# Mutating a nanobody against an HTH cro/C1-type domain protein

The target is an HTH cro/C1-type domain-containing protein from Rhizobiaceae.

Target sequence: MEKDPSAALIVGQSLRDHLHASGLSTEQLATRLGIKQGAKMMNLITGRHYFPPDLIEAAVEALGIEPNHFTRAVLRQFFSEEAVDYMCKALSNGPPDTPDELADR

Starting nanobody, numbered sequentially like the target: QVQLQESGGGLVQTGGSLRLSCKASGRTFSIDVMAWSRQAPGKQREFVASINWDSGRTYYSGSVKGRFTVSRDNAKETVYLQMNDLKPEDSAVYYCAAYTDDDGDDPDYIIDYWGRGTQVTVSS

A model of the two together, with the target as the first chain:
């Protein structure tokens, strides 16, 4: 599996910048993300742990982060730039139609 | 175990250039990414630039993009930070870091190793 630690560093830096701008403490952010272990929260903001994609929405809401750039940064931890670009393109058409419409294709 | 040693810091005039080096030793085969971070007095340590060890793919913070270049020489197990058009705001202790994936219980944990840092001072 080719995870990219550089992307984790970038996500961590974004979290720290937004914490500073928002005035939230690391502990308050951890609470809003449902993270019980302070060590895990510290690892996420320092880039020592990959940021879980399941927490993107909560982080965006807690910190007022611009969701497009942040989501791309989180995905880049696990997928190539080319793969993330394609995911964004494919999903821009909205959710798929009903199952019957997919079967006609 | 990875050990890192930075060099190349010093005093330089605004608009000048410096080249930092970071020599890696130890279990260098495990390194995935090398990075530069910096810390000015009274400020948090901040990311500057990184380079993927095998692919050579690079990332830069917005504040240094276009002025700084990270590069590597894998045969010498060394990464470089070429810093051009230096500004007083670039004054800081610059740290080299190496990042490896943990092969233990948490596959998403990243092990980091840090150098001792080298001072860069940009005078007005």
């Amino acid at each position: 599996m080719e995870k990219d630690p550089s992307a984790a560093l970038i996500v961590g830096q974004s979290l720290r910048d937004h914490l500073h701008a928002s005035g939230l403490s690391t502990e308050q952010l951890a609470t809003r993300l449902g993270i019980k272990q302070g060590a895990k929260m510290m690892n996420l903001i320092t880039g020592r742990h990959y940021f879980p994609p399941d927490l993107i929405e909560a982080a965006v809401e807690a910190l007022g982060i611009e969701p497009n750039h942040f989501t791309r940064a989180v995905l880049r931890q696990f997928f190539s730039e080319e793969a993330v670009d394609y995911m964004c393109k494919a999903l821009s058409n909205g959710p798929p139609d009903t199952p019957d419409e997919l079967a006609d294709r | 175990q990875v050990q890192l040693q930075e060099s190349g810091g010093g005093l330089v005039q605004t608009g000048g250039s410096l080249r930092l080096s970071c020599k890696a030793s130890g279990r260098t085969f495990s390194i995935d990414v090398m990075a530069w971070s910096r810390q000015a007095p009274g400020k948090q340590r901040e990311f500057v630039a990184s380079i993927n060890w095998d692919s050579g793919r690079t990332y830069y913070s917005g504040s240094v993009k276009g002025r700084f270049t990270v590069s590597r020489d894998n045969a010498k197990e060394t990464v470089y930070l070429q810093m051009n058009d230096l500004k007083p705001e670039d004054s800081a202790v610059y740290y080299c870091a190496a990042y490896t994936d943990d092969d233990g219980d948490d596959p998403d944990y990243i092990i980091d190793y840090w150098g001792r840092g080298t001072q860069v001072t940009v005078s007005s």

Every structure and binding outcome here is a computed prediction rather than a measurement.

1. Y99R/I111P alters CDR3 of the starting nanobody, the first working design. Tyr99 rests against target Leu9, while Ile111 has no steady partner. The pair is predicted to impair binding and is dropped. No reliable pose emerges; arginine may suit leucine poorly, or proline may distort the loop.

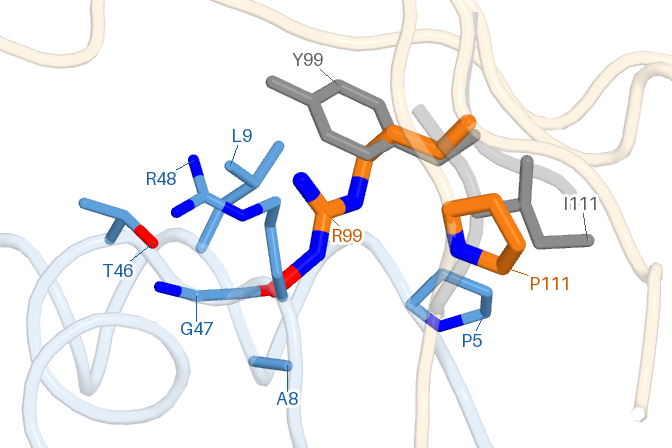
Y99R/I111P near target Pro5, Leu9 and Arg48, with old side chains gray, new ones orange and target residues blue. Dashes in these pictures mark polar contacts in a single prediction; the text counts only contacts that most of the models share.

2. V33L/R57N changes Val33 in CDR1, which touches target Pro5, and Arg57 in CDR2, which pairs with target Glu81 but lies near the like-charged Arg76. Predicted recognition is much poorer, and the mutant is discarded. Its placement is uncertain, though crowding at Pro5 or loss of the salt bridge could be responsible.

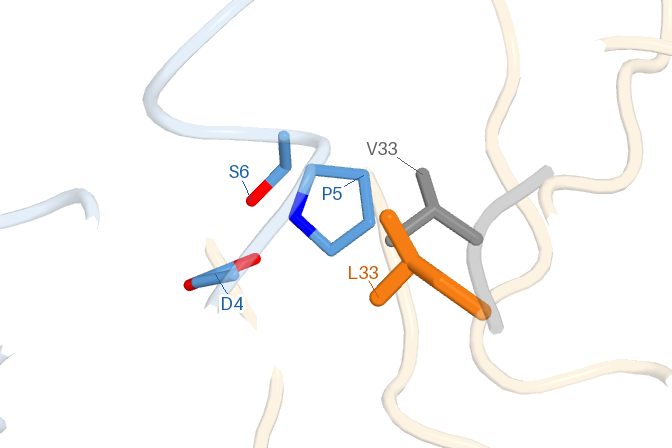
V33L beside target Asp4, Pro5 and Ser6.

3. Y99W/P107V enlarges the ring against target Leu9 and replaces CDR3 Pro107, whose backbone hydrogen-bonds to target Lys3. Carrying both, the nanobody is expected to be a far weaker binder than the working design, which stays. No dependable complex forms in the model. Tryptophan may be too large, or the loop may need proline's rigidity.

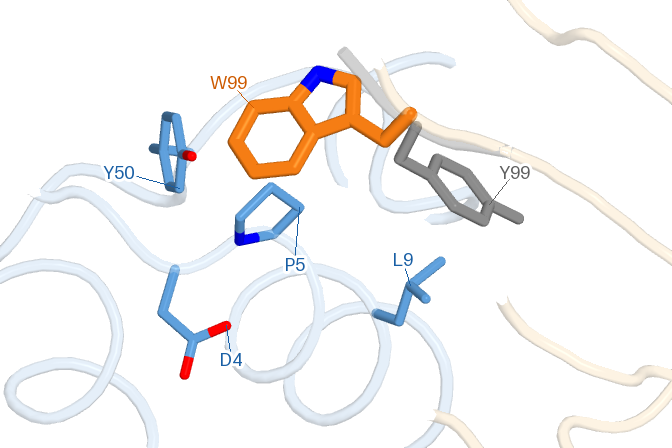
Y99W overlaid on the earlier pose, near target Pro5 and Leu9.

4. S50D/R57Y replaces CDR2 Ser50, hydrogen-bonded to target Ser6, and the arginine paired with target Glu81. This leaves the predicted hold much looser, and neither mutation is kept. The binding geometry is unresolved, but making CDR2 more negative plausibly works against the target's acidic Asp4 and Glu81.

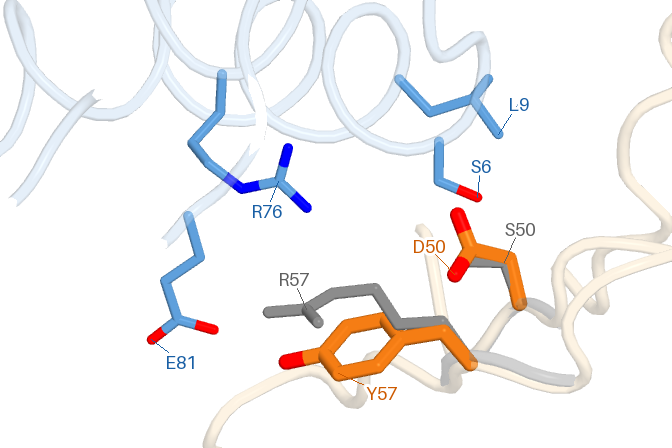
S50D/R57Y overlaid on the earlier pose, near target Ser6, Arg76 and Glu81.

5. D106E/I110Q lengthens CDR3 Asp106, which hydrogen-bonds to target His49. It also replaces Ile110, which nestles among target Pro5, Arg48, His49 and Tyr50 and pairs backbones with Arg48. The mutant is predicted to bind far less tightly and is set aside. It has no trustworthy pose; a polar amide may be a poor substitute for isoleucine's enclosed hydrocarbon.

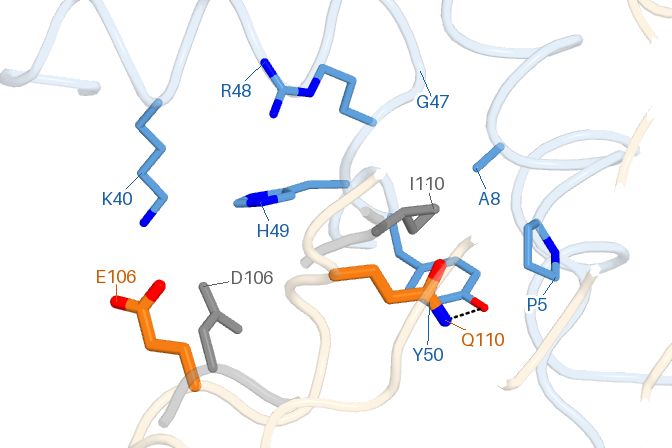
D106E/I110Q with target Pro5, Arg48, His49 and Tyr50.

6. S50N/D112Y changes the serine bonded to target Ser6 and CDR3 Asp112, which lies against target Arg48. The pair improves predicted binding and becomes the working design. Asn50 hydrogen-bonds to both Asp4 and Ser6 of the target, while Tyr112 meets Leu9, Gly47 and Arg48 and bonds to the Gly47 backbone. The pose shifts: binder Asn52 and Ser55 reach target Glu2, and framework Phe47 leaves target Leu9 and Gln13 for Ser6. The longer amide, the added ring or both may account for the gain.

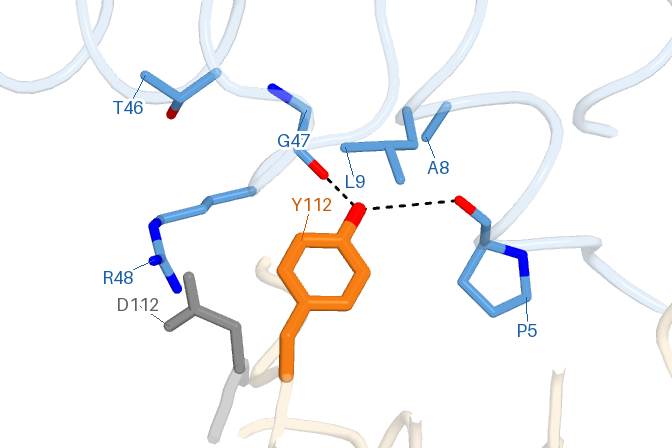
D112Y beside target Leu9, Gly47 and Arg48.

7. N52H/Y112W replaces CDR2 Asn52, which touches target Glu2, and the new tyrosine against target Leu9, Gly47 and Arg48. Modelled recognition is poorer, so the working design stands. His52 only grazes target Asp4. Trp112 keeps the Gly47 bond but lies on Pro5, Ser6 and Leu9. Although the framework gains backbone bonds, binder Asn50 and Ser55 lose theirs to target Asp4 and Glu2, suggesting that this acidic loop matters.

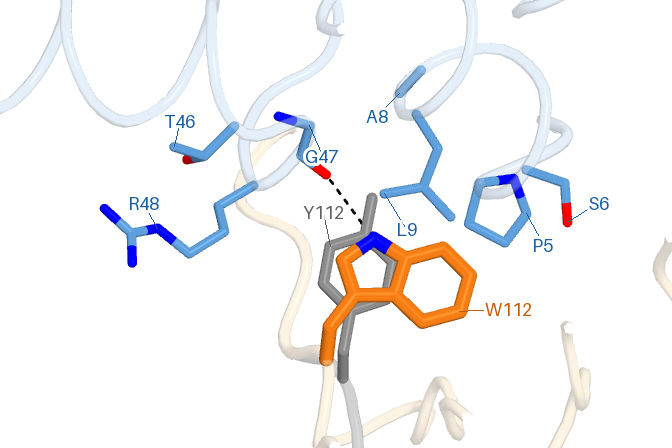
Y112W among target Pro5, Ser6, Leu9 and Gly47.

8. N50S/I110V shortens the asparagine bonded to target Asp4 and Ser6 and the isoleucine between target Pro5 and the Arg48–Tyr50 loop. The result is predicted to be a much weaker binder, and it is abandoned. No convincing pose is found. Because the starting design accommodates Ser50, suspicion falls on valine underfilling its site, although that mutation is not tested alone.

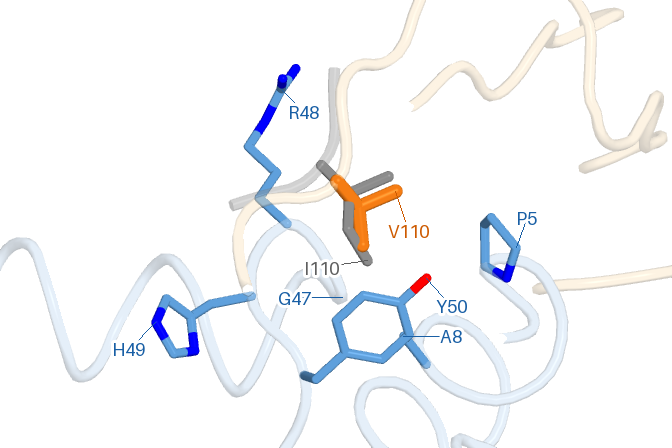
I110V between target Pro5 and Arg48, His49 and Tyr50.

9. P107G/Y112D replaces Pro107, now only brushing target Lys3, and restores aspartate where tyrosine contacts target Leu9, Gly47 and Arg48. The computed hold is far looser, and the mutant is not retained. Its contacts cannot be assigned. Aspartate is accommodated in the starting design, so a glycine that slackens CDR3 is the likelier cause.

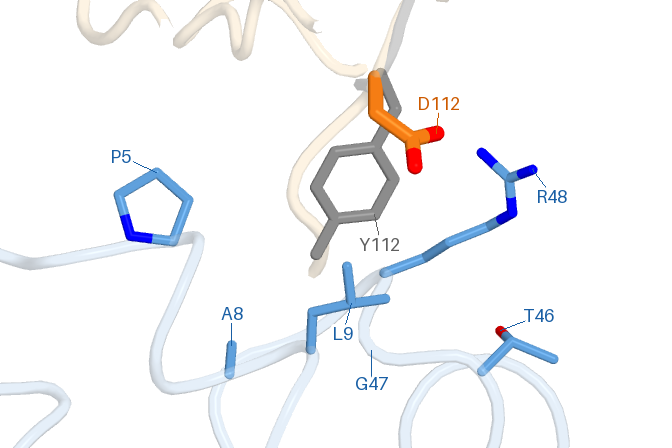
Y112D overlaid on the earlier pose, near target Leu9, Gly47 and Arg48.

10. A35I/S55T introduces branched side chains at CDR1 Ala35, which just reaches target Ser6, and CDR2 Ser55, hydrogen-bonded to target Glu2. The nanobody is expected to bind much less tightly, and both mutations are dropped. The model settles on no pose. Threonine preserves a hydroxyl, so the larger jump from alanine to isoleucine may be what does not fit.

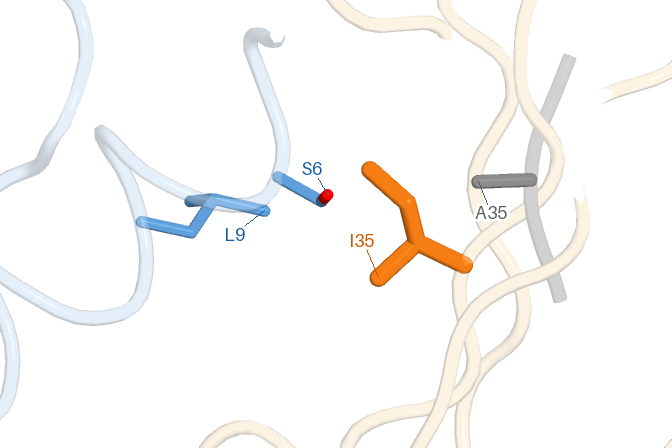
A35I near target Ser6 and Leu9.

11. N52L/D108L changes the asparagine beside target Glu2 and CDR3 Asp108, which forms a salt bridge with target Lys3, lies against His49 and Tyr50, and pairs backbones with Tyr50. Predicted binding is severely impaired, and the working design remains. No credible complex results, perhaps because neither leucine can satisfy a charged neighbor.

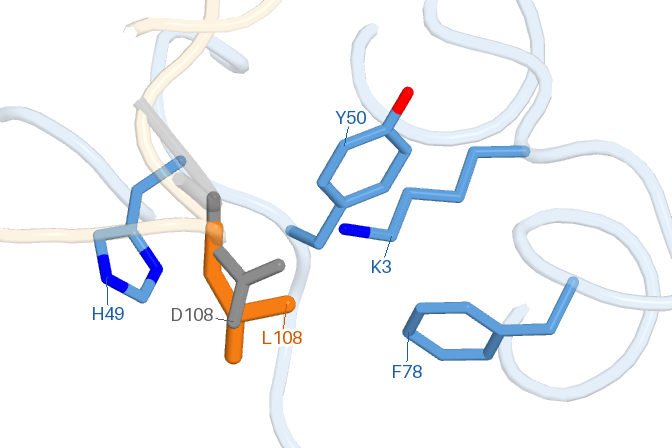
D108L with target Lys3, His49 and Tyr50.

12. V33I/D106W enlarges the valine on target Pro5 and the aspartate bonded to target His49. Recognition is predicted to be much poorer, and the mutant is rejected. With no firm placement to inspect, possible causes include excess bulk at either site and loss of the hydrogen-bond acceptor facing His49.

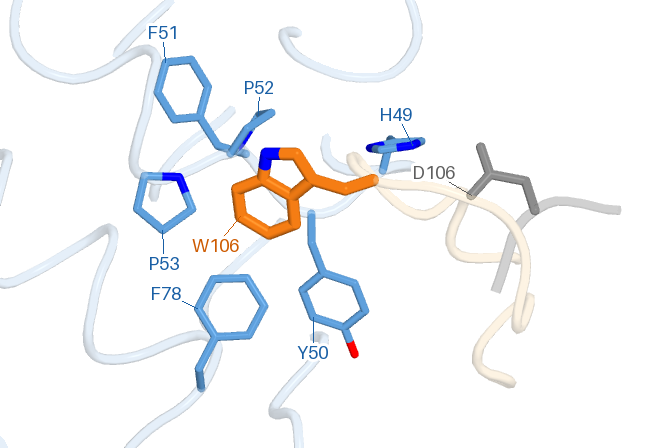
D106W overlaid on the earlier pose, near target His49, Tyr50 and Phe51.

13. R57L/Y59E alters CDR2, where Arg57 now pairs with target Glu82 and Tyr59 leans on target Arg76 and Glu81. This is modelled as a far weaker binder than the working design, which is retained. The pose is undetermined. As in mutant 4, removing a positive charge and adding a negative one near target glutamates may create repulsion.

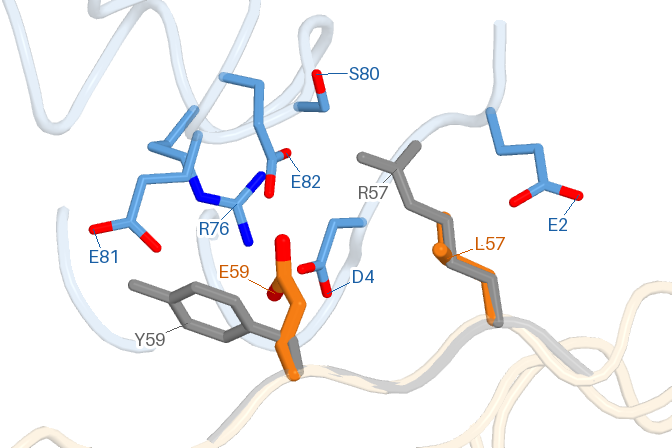
R57L/Y59E overlaid on the earlier pose, near target Arg76, Glu81 and Glu82.

14. N52R/Y109L replaces the asparagine touching target Glu2 and CDR3 Tyr109, which rests on target Asn43 and Arg48. The predicted hold is tighter, and this becomes the working design. Arg52 forms a salt bridge with target Glu2 and hydrogen-bonds to the Lys3 backbone, while binder Ser55 releases Glu2. Leu109 only skims target Asn43, Arg48 and His49. Charge pairing is the more evident explanation, but the mutations are not separated.

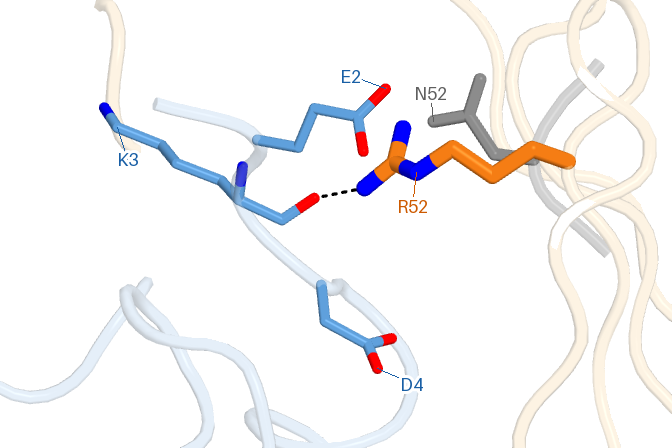
N52R beside target Glu2, Lys3 and Asp4.

15. Y99F/Y112E removes the hydroxyl from Tyr99, now against target Pro5. It also replaces Tyr112, which now touches target Pro5 and Leu9 and bonds to the Pro5 backbone. The mutant is predicted to bind less tightly and is not adopted. Phe99 spreads over target Pro5, Ser6 and Leu9, while Glu112 meets Arg48 without a salt bridge. Losing the ring at 112 without gaining a charge pair may be costly, as may losing the hydroxyl at 99.

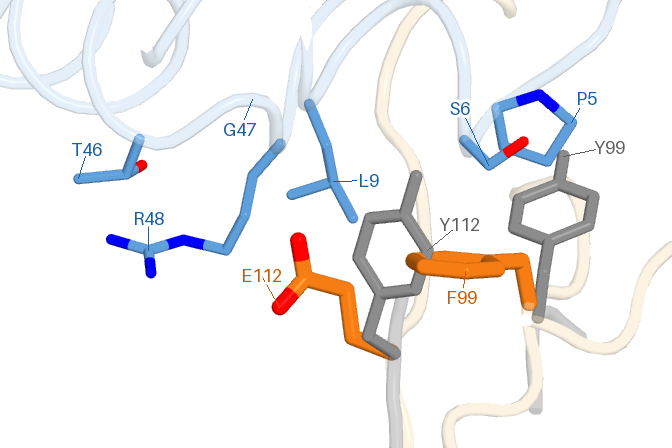
Y99F/Y112E near target Pro5, Ser6, Leu9 and Arg48.

16. Y59H/Y112D replaces the tyrosine on target Arg76 and Glu81 and the one on target Pro5 and Leu9. The pair is predicted to improve binding and is carried forward. His59 lies against target Arg76 and hydrogen-bonds to it, Asp112 forms a salt bridge with target Arg48, and framework Gln44 switches its bond from target Gln13 to Arg16. Both new residues plausibly complement arginine. Since Y112D also appears in mutant 9, its effect seems to depend on the accompanying mutations.

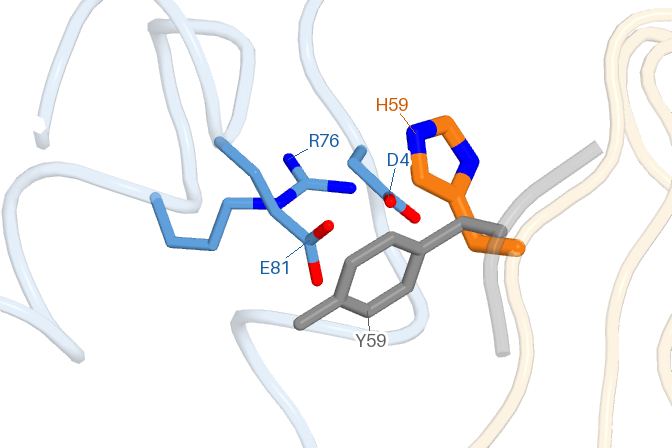
Y59H with target Asp4, Arg76 and Glu81.

17. Y99F/L109Y again removes the hydroxyl from the ring on target Pro5, and restores tyrosine where leucine skims target Asn43, Arg48 and His49. Predicted recognition is far poorer, so neither mutation stays. Phe99 touches target Pro5 and Leu9, Tyr109 rests on Asn43 and Arg48, and binder Gln44 loses its bond to target Arg16. These contacts hardly explain so large a drop, though Y99F is shared with mutant 15.

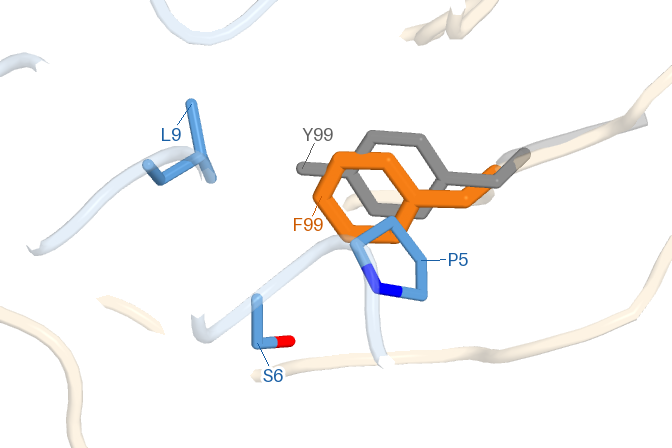
Y99F beside target Pro5, Ser6 and Leu9.

18. R52H/Y99W replaces the arginine engaging target Glu2 and Lys3 and enlarges the ring on target Pro5. The nanobody is expected to be a much weaker binder, and the working design is unchanged. No reliable pose appears. Histidine is shorter than arginine and mostly neutral, so it would likely forfeit the salt bridge, while tryptophan may crowd the helix.

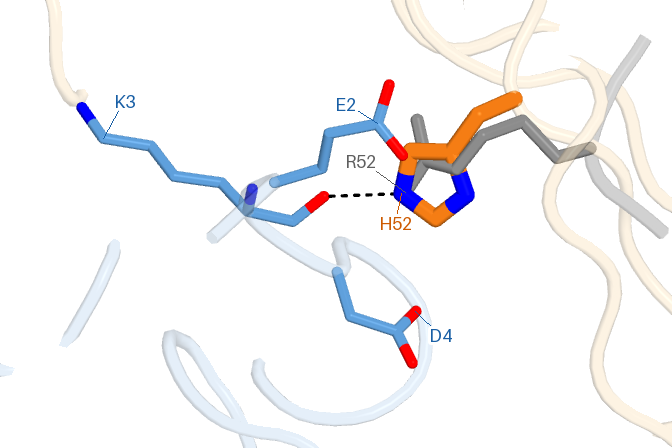
R52H near target Glu2, Lys3 and Asp4.

The best design is mutant 16, which differs from the start by S50N/N52R/Y59H/Y109L, with position 112 back at aspartate. Its predicted binding is far better than the starting nanobody's, and its interface is modelled with moderate confidence.

Final sequence: QVQLQESGGGLVQTGGSLRLSCKASGRTFSIDVMAWSRQAPGKQREFVANIRWDSGRTHYSGSVKGRFTVSRDNAKETVYLQMNDLKPEDSAVYYCAAYTDDDGDDPDLIIDYWGRGTQVTVSS

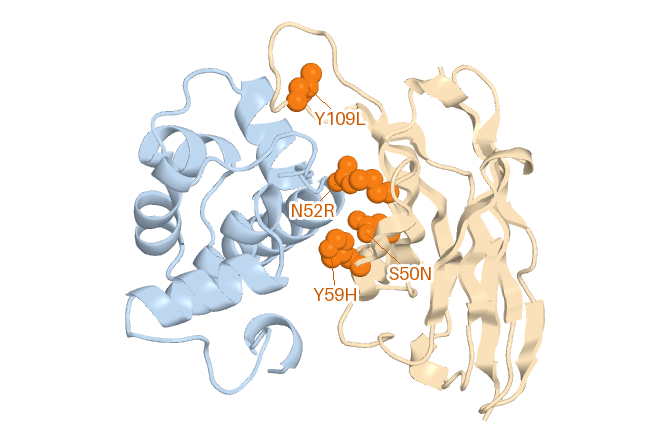
The final complex, with the target pale blue, the binder pale orange and side chains that differ from the start as orange spheres.

The predictions favor a positive, hydrogen-bonding CDR2, with Arg52 and Arg57 at target Glu2, Asn50 at Asp4 and Ser6, and His59 at Arg76. In CDR3 they favor short acids: Asp106 at target His49, Asp108 at Lys3 and Asp112 at Arg48, although tyrosine also serves at 112. Binder residues 108 and 110 pair backbones with the target's Arg48–Tyr50 loop, perhaps steadied by Pro107.

Against the target helix that starts at Pro5, the models favor closely fitted nonpolar surfaces. Binder Val33, Tyr99 and Ile110 surround Pro5, while framework Phe47 covers Ser6 and Ile10 and Trp114 covers Leu9. Farther along, binder Gln44 hydrogen-bonds to Arg16 and Asp17.

Because every mutant carries a pair of mutations, the cautions are inferences. The predictions argue against making CDR2 more acidic, adding bulk at 33 or 35, removing the acids at 106 or 108, and replacing Tyr99, Pro107 or Ile110, even with a close relative.